A tyrosine on a loop just beyond the end of a helix marks one edge of the site considered here on HPr, a phosphocarrier protein from a Planctomycetota bacterium. The site spans two helices and combines hydrophobic and acidic side chains. The binder is a nanobody of 122 residues. All structures and outcomes that follow are computed predictions, and none has been checked by experiment.

Target sequence: MELRRTVHVVNEQGLHARPCHAVVAMALEYLAELSVCHGEYQVNGKSILSLMTLNAPQGTELLLVASGADAAQLLDVLEDLFRAGFAIGES

Starting nanobody: EVQLQASGGGFVQPGGSLRLSCAASGSTRIRSSVGWFRQAPGKEREFVSAIREGVKITSYYADSVKGRFTISRDNSKNTVYLQMNSLRAEDTATYYCAPAYRYGGEWGPFYWGQGTQVTVSS

Modelled complex:
Amino acid sequence: MELRRTVHVVNEQGLHARPCHAVVAMALEYLAELSVCHGEYQVNGKSILSLMTLNAPQGTELLLVASGADAAQLLDVLEDLFRAGFAIGES
Amino acid sequence: EVQLQASGGGFVQPGGSLRLSCAASGSTRIRSSVGWFRQAPGKEREFVSAIREGVKITSYYADSVKGRFTISRDNSKNTVYLQMNSLRAEDTATYYCAPAYRYGGEWGPFYWGQGTQVTVSS
Repeated sequence: MELRRTVHVVNEQGLHARPCHAVVAMALEYLAELSVCHGEYQVNGKSILSLMTLNAPQGTELLLVASGADAAQLLDVLEDLFRAGFAIGES
Repeated sequence: EVQLQASGGGFVQPGGSLRLSCAASGSTRIRSSVGWFRQAPGKEREFVSAIREGVKITSYYADSVKGRFTISRDNSKNTVYLQMNSLRAEDTATYYCAPAYRYGGEWGPFYWGQGTQVTVSS
């Protein structure tokens, strides 16, 4: 039950603390395990500090890898979060 | 690029019913989490209802619509529905559907698309 989804960092500031918090906060709503990969670097997607070590600037392609009963649902929400450039909340 | 289209709005008398539809178009599949949101003239946008597919199907409702509105999903038609019963004047708004997230215990849409107008007036 391991699923994969390619995403892109589209926001100008890249995957800094605020985006990492959003990824983790949403991921914690799901039971699935989450890894985020940049090339050979793989980190725990449910850890803000781990995600920050990716230091992914705008334009970076990342691979989301999820396993568990709700992995597909987790990947859907994260794909949408990345596409939104981490702009969440009502404007 | 996810393109969800809300439809089914109209003019109805108080106490009446309408069913709104939220459908994906093109090659876009409807997402596992979809929400309905609304905005009345002069008011802020607000959450109405959401449905999340996972290990279990879970439905969520704003307090103001509980017991009157029912959200449902038909994967064979790639569509989410909002059945609105016992409509009141205060339900008059433009209704929007979108892939939705839950953040900090609150629901929000990933984007605002075109909505469908619901008008409840005698």

Residues are numbered sequentially along each chain, without an antibody numbering scheme. Every change is made to the binder, and each round is compared with the running best, initially the starting design.

If glycine 54 to threonine, arginine 102 to tyrosine, tyrosine 103 to valine and proline 109 to alanine are introduced in round 1, the binder is predicted to bind the target worse. In CDR3, Tyr103 hydrogen-bonds to the target's His21 and lies against Ala22, Ala25 and Ile88, whereas valine reaches only Ala25 and Met26. The binder's Arg29 also loses its salt bridge to target Asp76. These losses may outweigh the new packing of CDR2's Thr54 on target Gln73, while positions 102 and 109 make little contact either way.

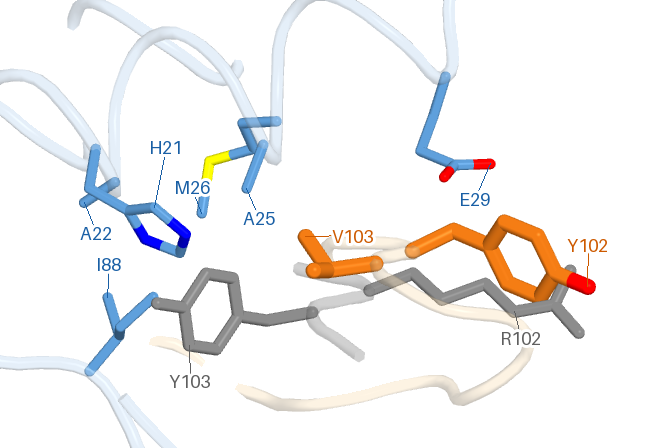
Tyrosine 103 to valine and arginine 102 to tyrosine near target His21, Ala25 and Glu29, with old side chains gray, new ones orange and target residues blue. Here and below, any dashes link polar atoms that lie close in one sampled model; the description keeps to bonds found in a majority of the models.

In round 2, the variant with arginine 31 to serine, serine 32 to arginine, serine 33 to tyrosine and glycine 54 to arginine is expected to bind far less avidly than the running best. It cannot be placed reliably on the target. In CDR1, Arg31 forms salt bridges with the target's Asp76, Glu79 and Asp80, which serine cannot replace. The other changes put bulky side chains where small ones approach target Tyr30 and Gln73, and may crowd the interface.

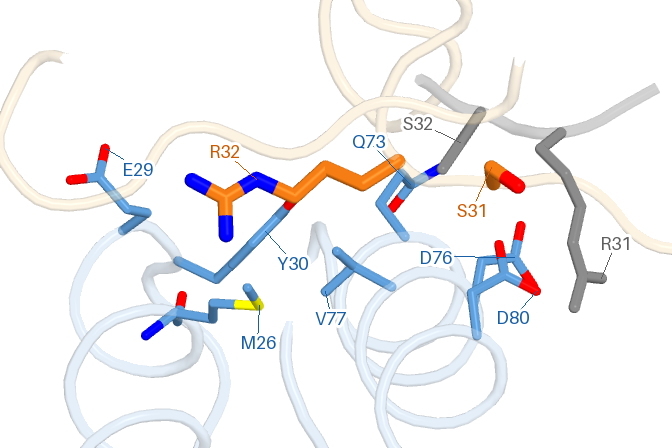
Arginine 31 to serine and serine 32 to arginine, laid onto the earlier pose near target Gln73, Asp76 and Asp80.

If round 3's arginine 29 to aspartate, glutamate 53 to aspartate, arginine 102 to proline and glutamate 106 to glycine are made, predicted binding is much poorer. The binding geometry becomes uncertain. Of these residues only Arg29 has a firm contact, and aspartate would turn its attraction to target Asp76 into repulsion. Proline and glycine could also alter the shape of CDR3.

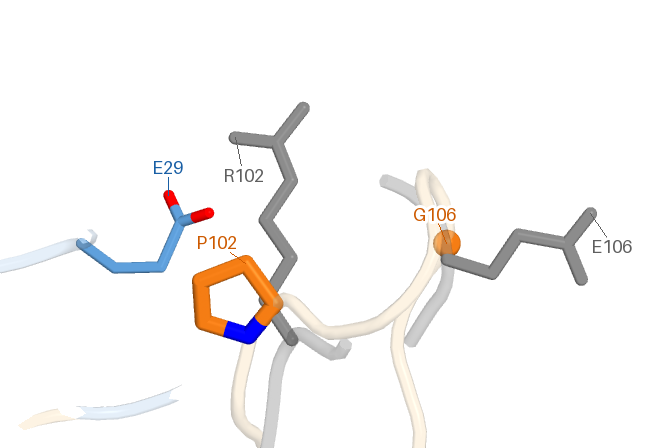
Arginine 102 to proline and glutamate 106 to glycine, with target Glu29.

Once serine 33 to aspartate, glycine 54 to alanine, valine 55 to leucine and arginine 102 to glycine are introduced in round 4, the modelled interaction weakens sharply, leaving no dependable pose. The original residues only graze the target, around Met26, Glu29, Tyr30, Ala69, Asp70 and Gln73, so lost contacts explain little. Adding an acid and removing a base may be unfavorable opposite this acidic surface.

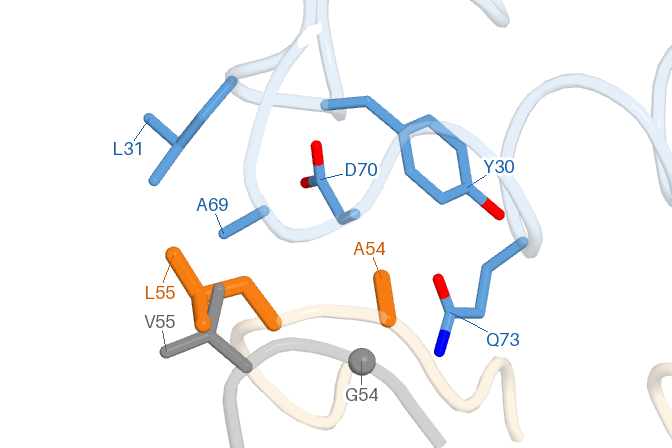
Valine 55 to leucine and glycine 54 to alanine near target Tyr30, Ala69 and Asp70.

With arginine 31 to lysine, serine 32 to valine and tyrosine 101 to tryptophan, the round 5 binder is predicted to bind far worse. No convincing complex emerges. Lysine keeps the charge but lacks the broad guanidinium group that lets arginine engage several carboxylates. Valine adds bulk beside target Gln73, and tryptophan may not fit where Tyr101 packs on target Met26 and Ile88 and hydrogen-bonds to the Gly89 backbone.

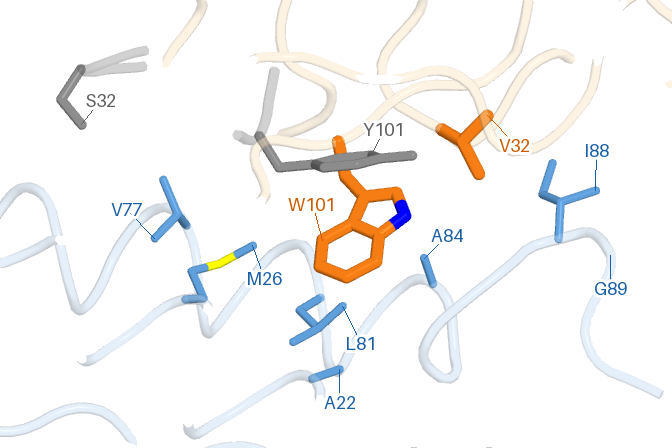
Tyrosine 101 to tryptophan and serine 32 to valine, with target Met26, Val77 and Ile88.

The round 6 variant, carrying arginine 31 to proline, serine 32 to aspartate and arginine 102 to valine, is expected to bind much less avidly than the running best. Its placement is unresolved. Proline cannot form Arg31's salt bridges and constrains the CDR1 backbone, while aspartate brings negative charge toward the target's acidic helix.

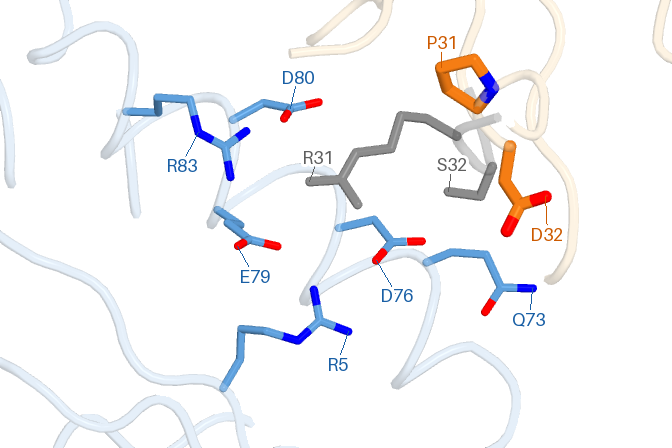
Arginine 31 to proline and serine 32 to aspartate near target Gln73, Asp76, Glu79 and Asp80.

If arginine 31 to lysine, tyrosine 103 to phenylalanine and phenylalanine 110 to leucine are made in round 7, computed binding is far poorer. Although each change is conservative, no trustworthy pose remains. Phenylalanine lacks the hydroxyl for bonding to target His21, and leucine offers less surface where Phe110 covers target Val77, Asp80, Leu81 and Ile88. Lysine at 31 is shared with round 5, making it a suspect, though it is never tried alone.

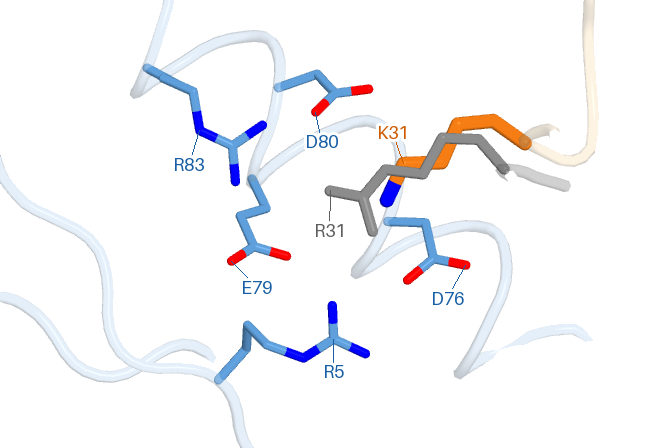
Arginine 31 to lysine beside target Asp76, Glu79 and Asp80.

Once round 8 introduces arginine 29 to lysine, arginine 31 to glutamate and tyrosine 101 to histidine, the predicted interaction weakens greatly, and the binder finds no settled position. Charge reversal is a plausible cause, since Glu31 would face the target carboxylates that arginine pairs with. Lys29 preserves its charge, while histidine offers less hydrophobic surface to target Met26 and Ile88.

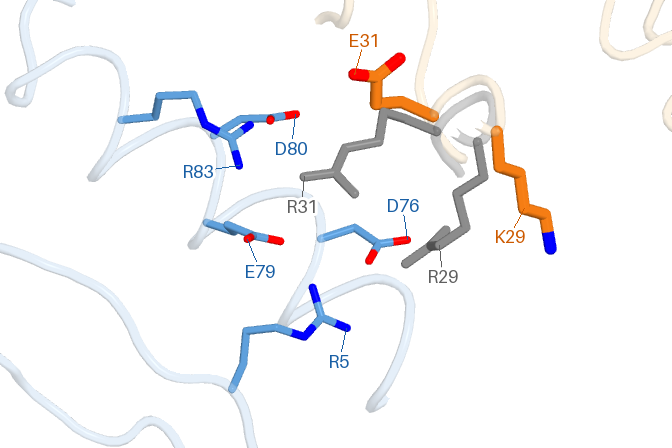
Arginine 31 to glutamate and arginine 29 to lysine near target Arg5, Asp76, Glu79 and Asp80.

Given arginine 29 to aspartate, glutamate 53 to aspartate and phenylalanine 110 to isoleucine in round 9, the binder is predicted to bind much worse. Its orientation is undetermined. Isoleucine remains hydrophobic opposite target Leu81, whereas both aspartates recur from round 3. The one facing target Asp76, at position 29, is the more obvious chemical mismatch.

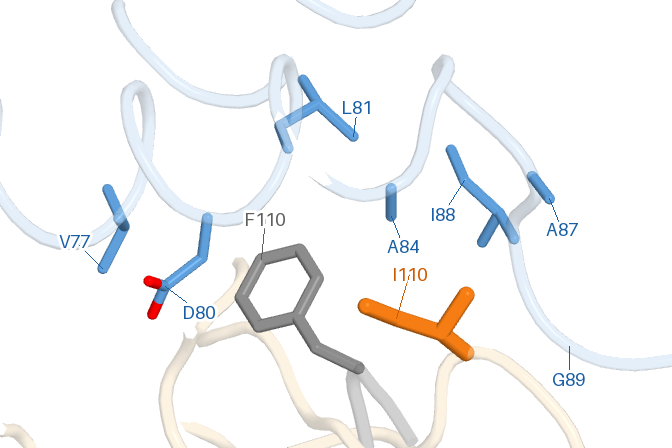
Phenylalanine 110 to isoleucine among target Val77, Asp80, Leu81 and Ile88.

In round 10, the variant with arginine 29 to asparagine, tyrosine 103 to asparagine and phenylalanine 110 to tyrosine is expected to bind far less avidly than the running best. There is no credible pose to inspect. The asparagines remove the charge that pairs with target Asp76 and the ring that rests on Ala22 and Ala25, while Tyr110 would bring a hydroxyl into a largely hydrophobic patch.

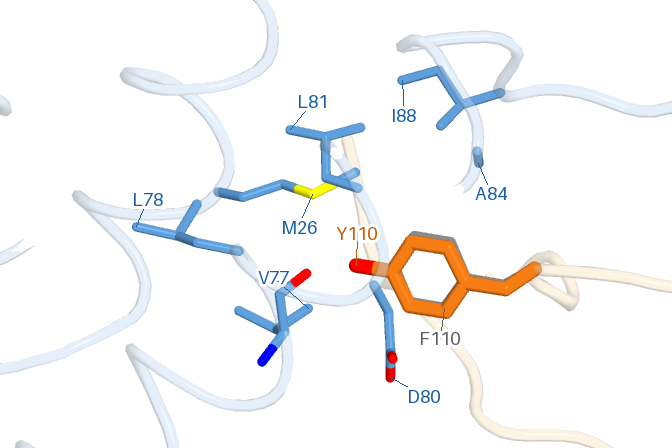
Phenylalanine 110 to tyrosine, laid onto the earlier pose near target Met26, Val77 and Leu81.

If arginine 29 to tyrosine, valine 55 to asparagine and tyrosine 101 to lysine are made in round 11, modelled binding is much poorer. The binder adopts a different pose, in which none of the new residues holds a consistent contact. Losing the salt bridge to target Asp76 and the aromatic packing on Met26 and Ile88 may together destabilize the original arrangement.

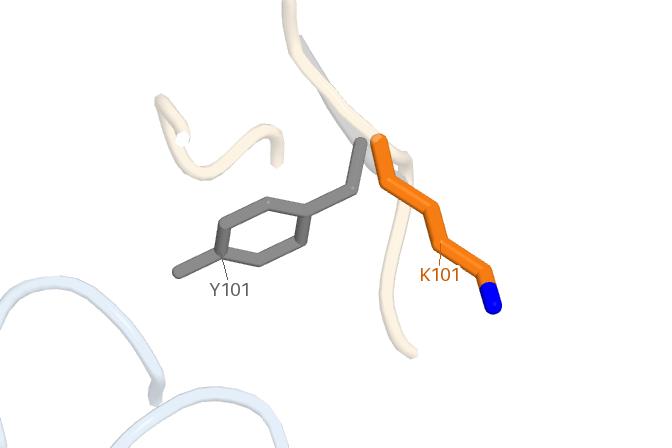
Tyrosine 101 to lysine, with the old binder laid onto the new pose and no target residue near enough to draw.

Once arginine 52 to isoleucine, tyrosine 103 to alanine and phenylalanine 110 to isoleucine are introduced in round 12, the predicted interaction strengthens, and this variant becomes the running best. The pose shifts. In CDR2, Ile52 gives up arginine's salt bridge to target Glu29 but packs against both Glu29 and Tyr30. Ala103 keeps only target Ala22, and Ile110 keeps Asp80, Leu81 and Ile88.

Hydrogen bonds appear from binder Ser32 to target Tyr30, from the Val55 backbone to target Asp70, and from framework Tyr60 to target Glu29. Binder Arg29 and Arg31 lose their salt bridges to target Asp76, although Arg31 retains Asp80 and moves away from the like-charged Arg5. The smaller side chains may together let the binder settle around Tyr30, but none can be credited individually.

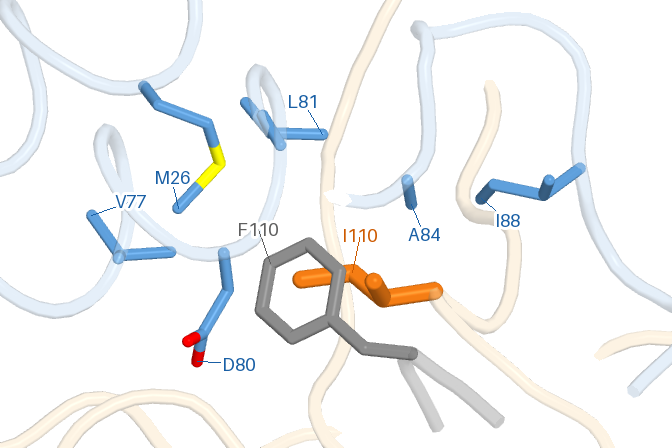
Phenylalanine 110 to isoleucine near target Asp80, Leu81 and Ile88.

If round 13 adds serine 32 to asparagine, tyrosine 101 to glycine and alanine 103 to arginine, the binder is predicted to bind far worse, without a reliable pose. Asparagine may disturb Ser32's fit against target Tyr30 and Gln73, and arginine may be too large opposite Ala22. Glycine removes Tyr101's packing on target Met26, Leu81 and Ile88, but its share of the loss is unknown.

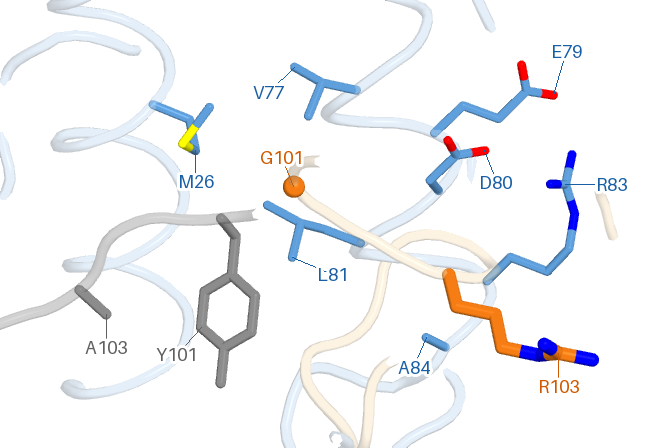
Tyrosine 101 to glycine and alanine 103 to arginine, laid onto the earlier pose with target Met26, Val77 and Leu81.

The round 14 variant, with arginine 31 to leucine, serine 33 to glycine and tyrosine 101 to aspartate, is expected to bind much less avidly than the running best. Its position cannot be assigned with confidence. Leucine cannot maintain the salt bridge to target Asp80, and aspartate would put a charge against hydrophobic Met26 and Leu81. Ser33 has little contact to lose.

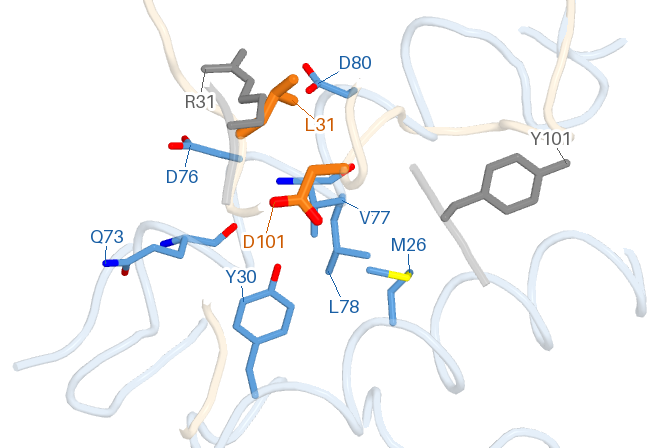
Tyrosine 101 to aspartate and arginine 31 to leucine, laid onto the earlier pose near target Met26, Asp76 and Asp80.

If serine 33 to alanine, glycine 54 to alanine and glycine 108 to phenylalanine are made in round 15, predicted binding is comparable, and the running best is retained. Ala33 skims the target as serine does. Ala54 now packs on target Tyr30 and Asp70, Phe108 extends from CDR3 to target Ile88 and Gly89, and binder Tyr101 gains target Ala22. The contacts do not explain why these additions bring no clear benefit.

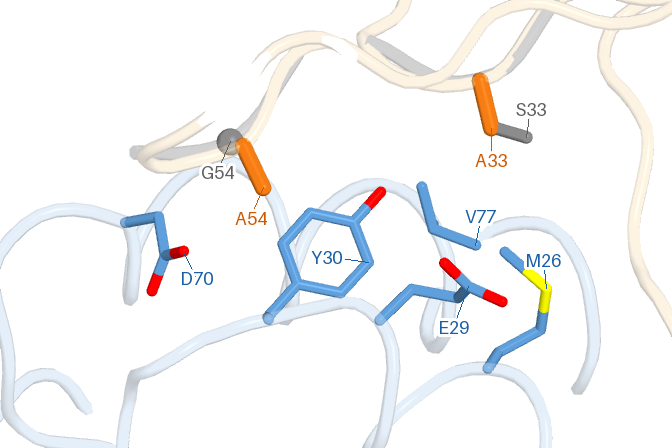
Glycine 54 to alanine and serine 33 to alanine near target Met26, Tyr30 and Asp70.

Once glutamate 53 to leucine, glycine 54 to alanine, glycine 108 to phenylalanine and proline 109 to serine are introduced in round 16, the modelled interaction strengthens, and these changes are carried forward. Ala54 again meets target Tyr30, while Phe108 now covers Leu81 and Ile88. Binder Val55 gains target Ala69, and Ile110 loses Asp80. Since Ala54 and Phe108 also occur in round 15, the difference presumably involves positions 33, 53 or 109. Leu53 hardly contacts the target and Ser109 has no stable contact, so their effects may be indirect, through reduced negative charge or altered loop shape.

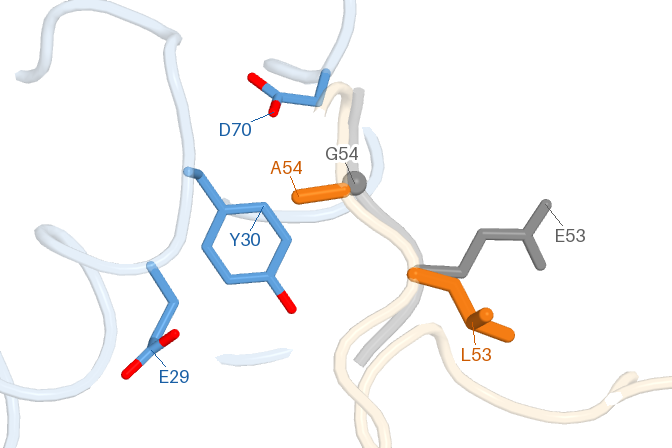
Glycine 54 to alanine and glutamate 53 to leucine near target Glu29, Tyr30 and Asp70.

With serine 32 to arginine, phenylalanine 108 to leucine and isoleucine 110 to arginine, the round 17 binder is predicted to bind far worse. No well-defined complex is obtained. Arginine is probably too bulky for Ser32's place against target Tyr30 and Gln73, and at 110 it brings charge to hydrophobic Leu81 and Ala84. Leucine also reduces the surface that position 108 offers.

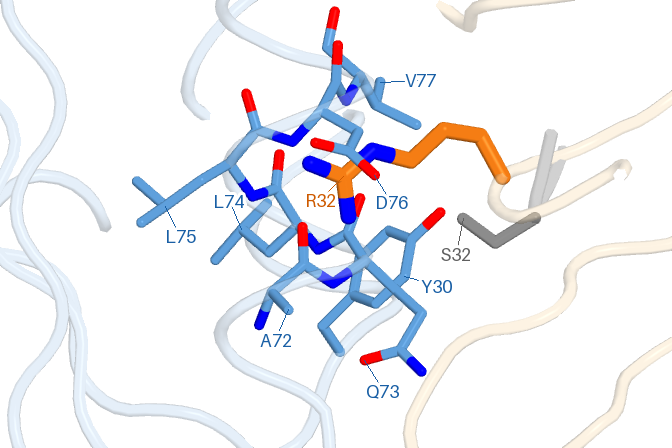
Serine 32 to arginine, laid onto the earlier pose near target Tyr30, Gln73 and Val77.

In round 18, the variant with arginine 29 to lysine, tyrosine 101 to glycine and serine 109 to proline is expected to bind more avidly than the running best, which it replaces. Lys29 forms a salt bridge with target Asp76, which arginine by now only brushes. Gly101 surrenders tyrosine's packing on target Val77, Asp80 and Leu81 and its hydrogen bond to Asp80, while binder Ile110 trades target Ala84 for Asp80. The restored Pro109 lightly touches target Ala87 and may stiffen CDR3. The recovered salt bridge could contribute, but the changes are not separated. Lys29 and Gly101 each appear earlier in much weaker predictions, so their value evidently depends on the surrounding sequence.

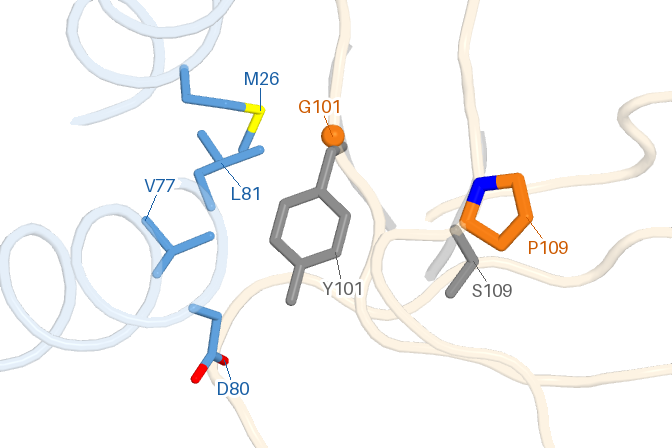
Tyrosine 101 to glycine and serine 109 to proline near target Met26, Val77, Asp80 and Leu81.

This variant is the best overall, with a confidently modelled interface and predicted binding far better than the starting design's. It accumulates Lys29, Ile52, Leu53, Ala54, Gly101, Ala103, Phe108 and Ile110.

Final nanobody: EVQLQASGGGFVQPGGSLRLSCAASGSTKIRSSVGWFRQAPGKEREFVSAIILAVKITSYYADSVKGRFTISRDNSKNTVYLQMNSLRAEDTATYYCAPAGRAGGEWFPIYWGQGTQVTVSS

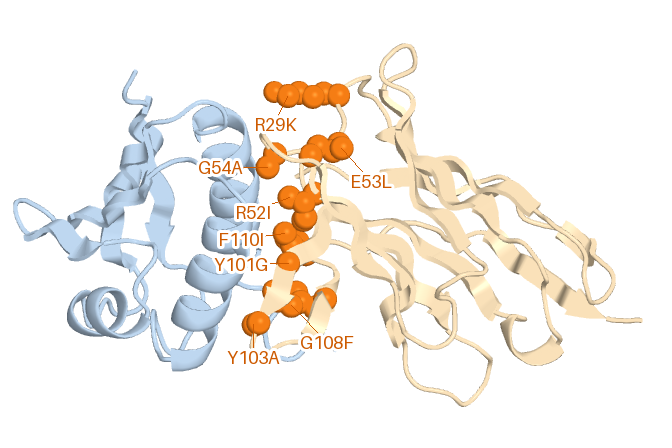
The final complex, with the target pale blue, the binder pale orange and side chains that differ from the start as orange spheres.

For this target, the predictions favor positive charge in CDR1, with Lys29 paired to target Asp76 and Arg31 to Asp80. Around target Tyr30 they favor a small hydrogen-bonding Ser32 and the nonpolar Ile52 and Ala54, with binder Val55 resting on target Leu31, Ala69 and Asp70. Target Glu29 is met by a hydrogen bond from binder Tyr60 and a salt bridge from Arg102. In CDR3, the preferred combination has small residues at 101 and 103, with hydrophobic Phe108 and Ile110 covering target Leu81.

The predictions disfavor acids at binder positions 29 and 31, larger residues at 32, and charge at 101, 103 or 110. Every variant that replaces Arg31, Ser32 or Arg102 is predicted to bind worse, so these are best retained, although each such result reflects several changes made together.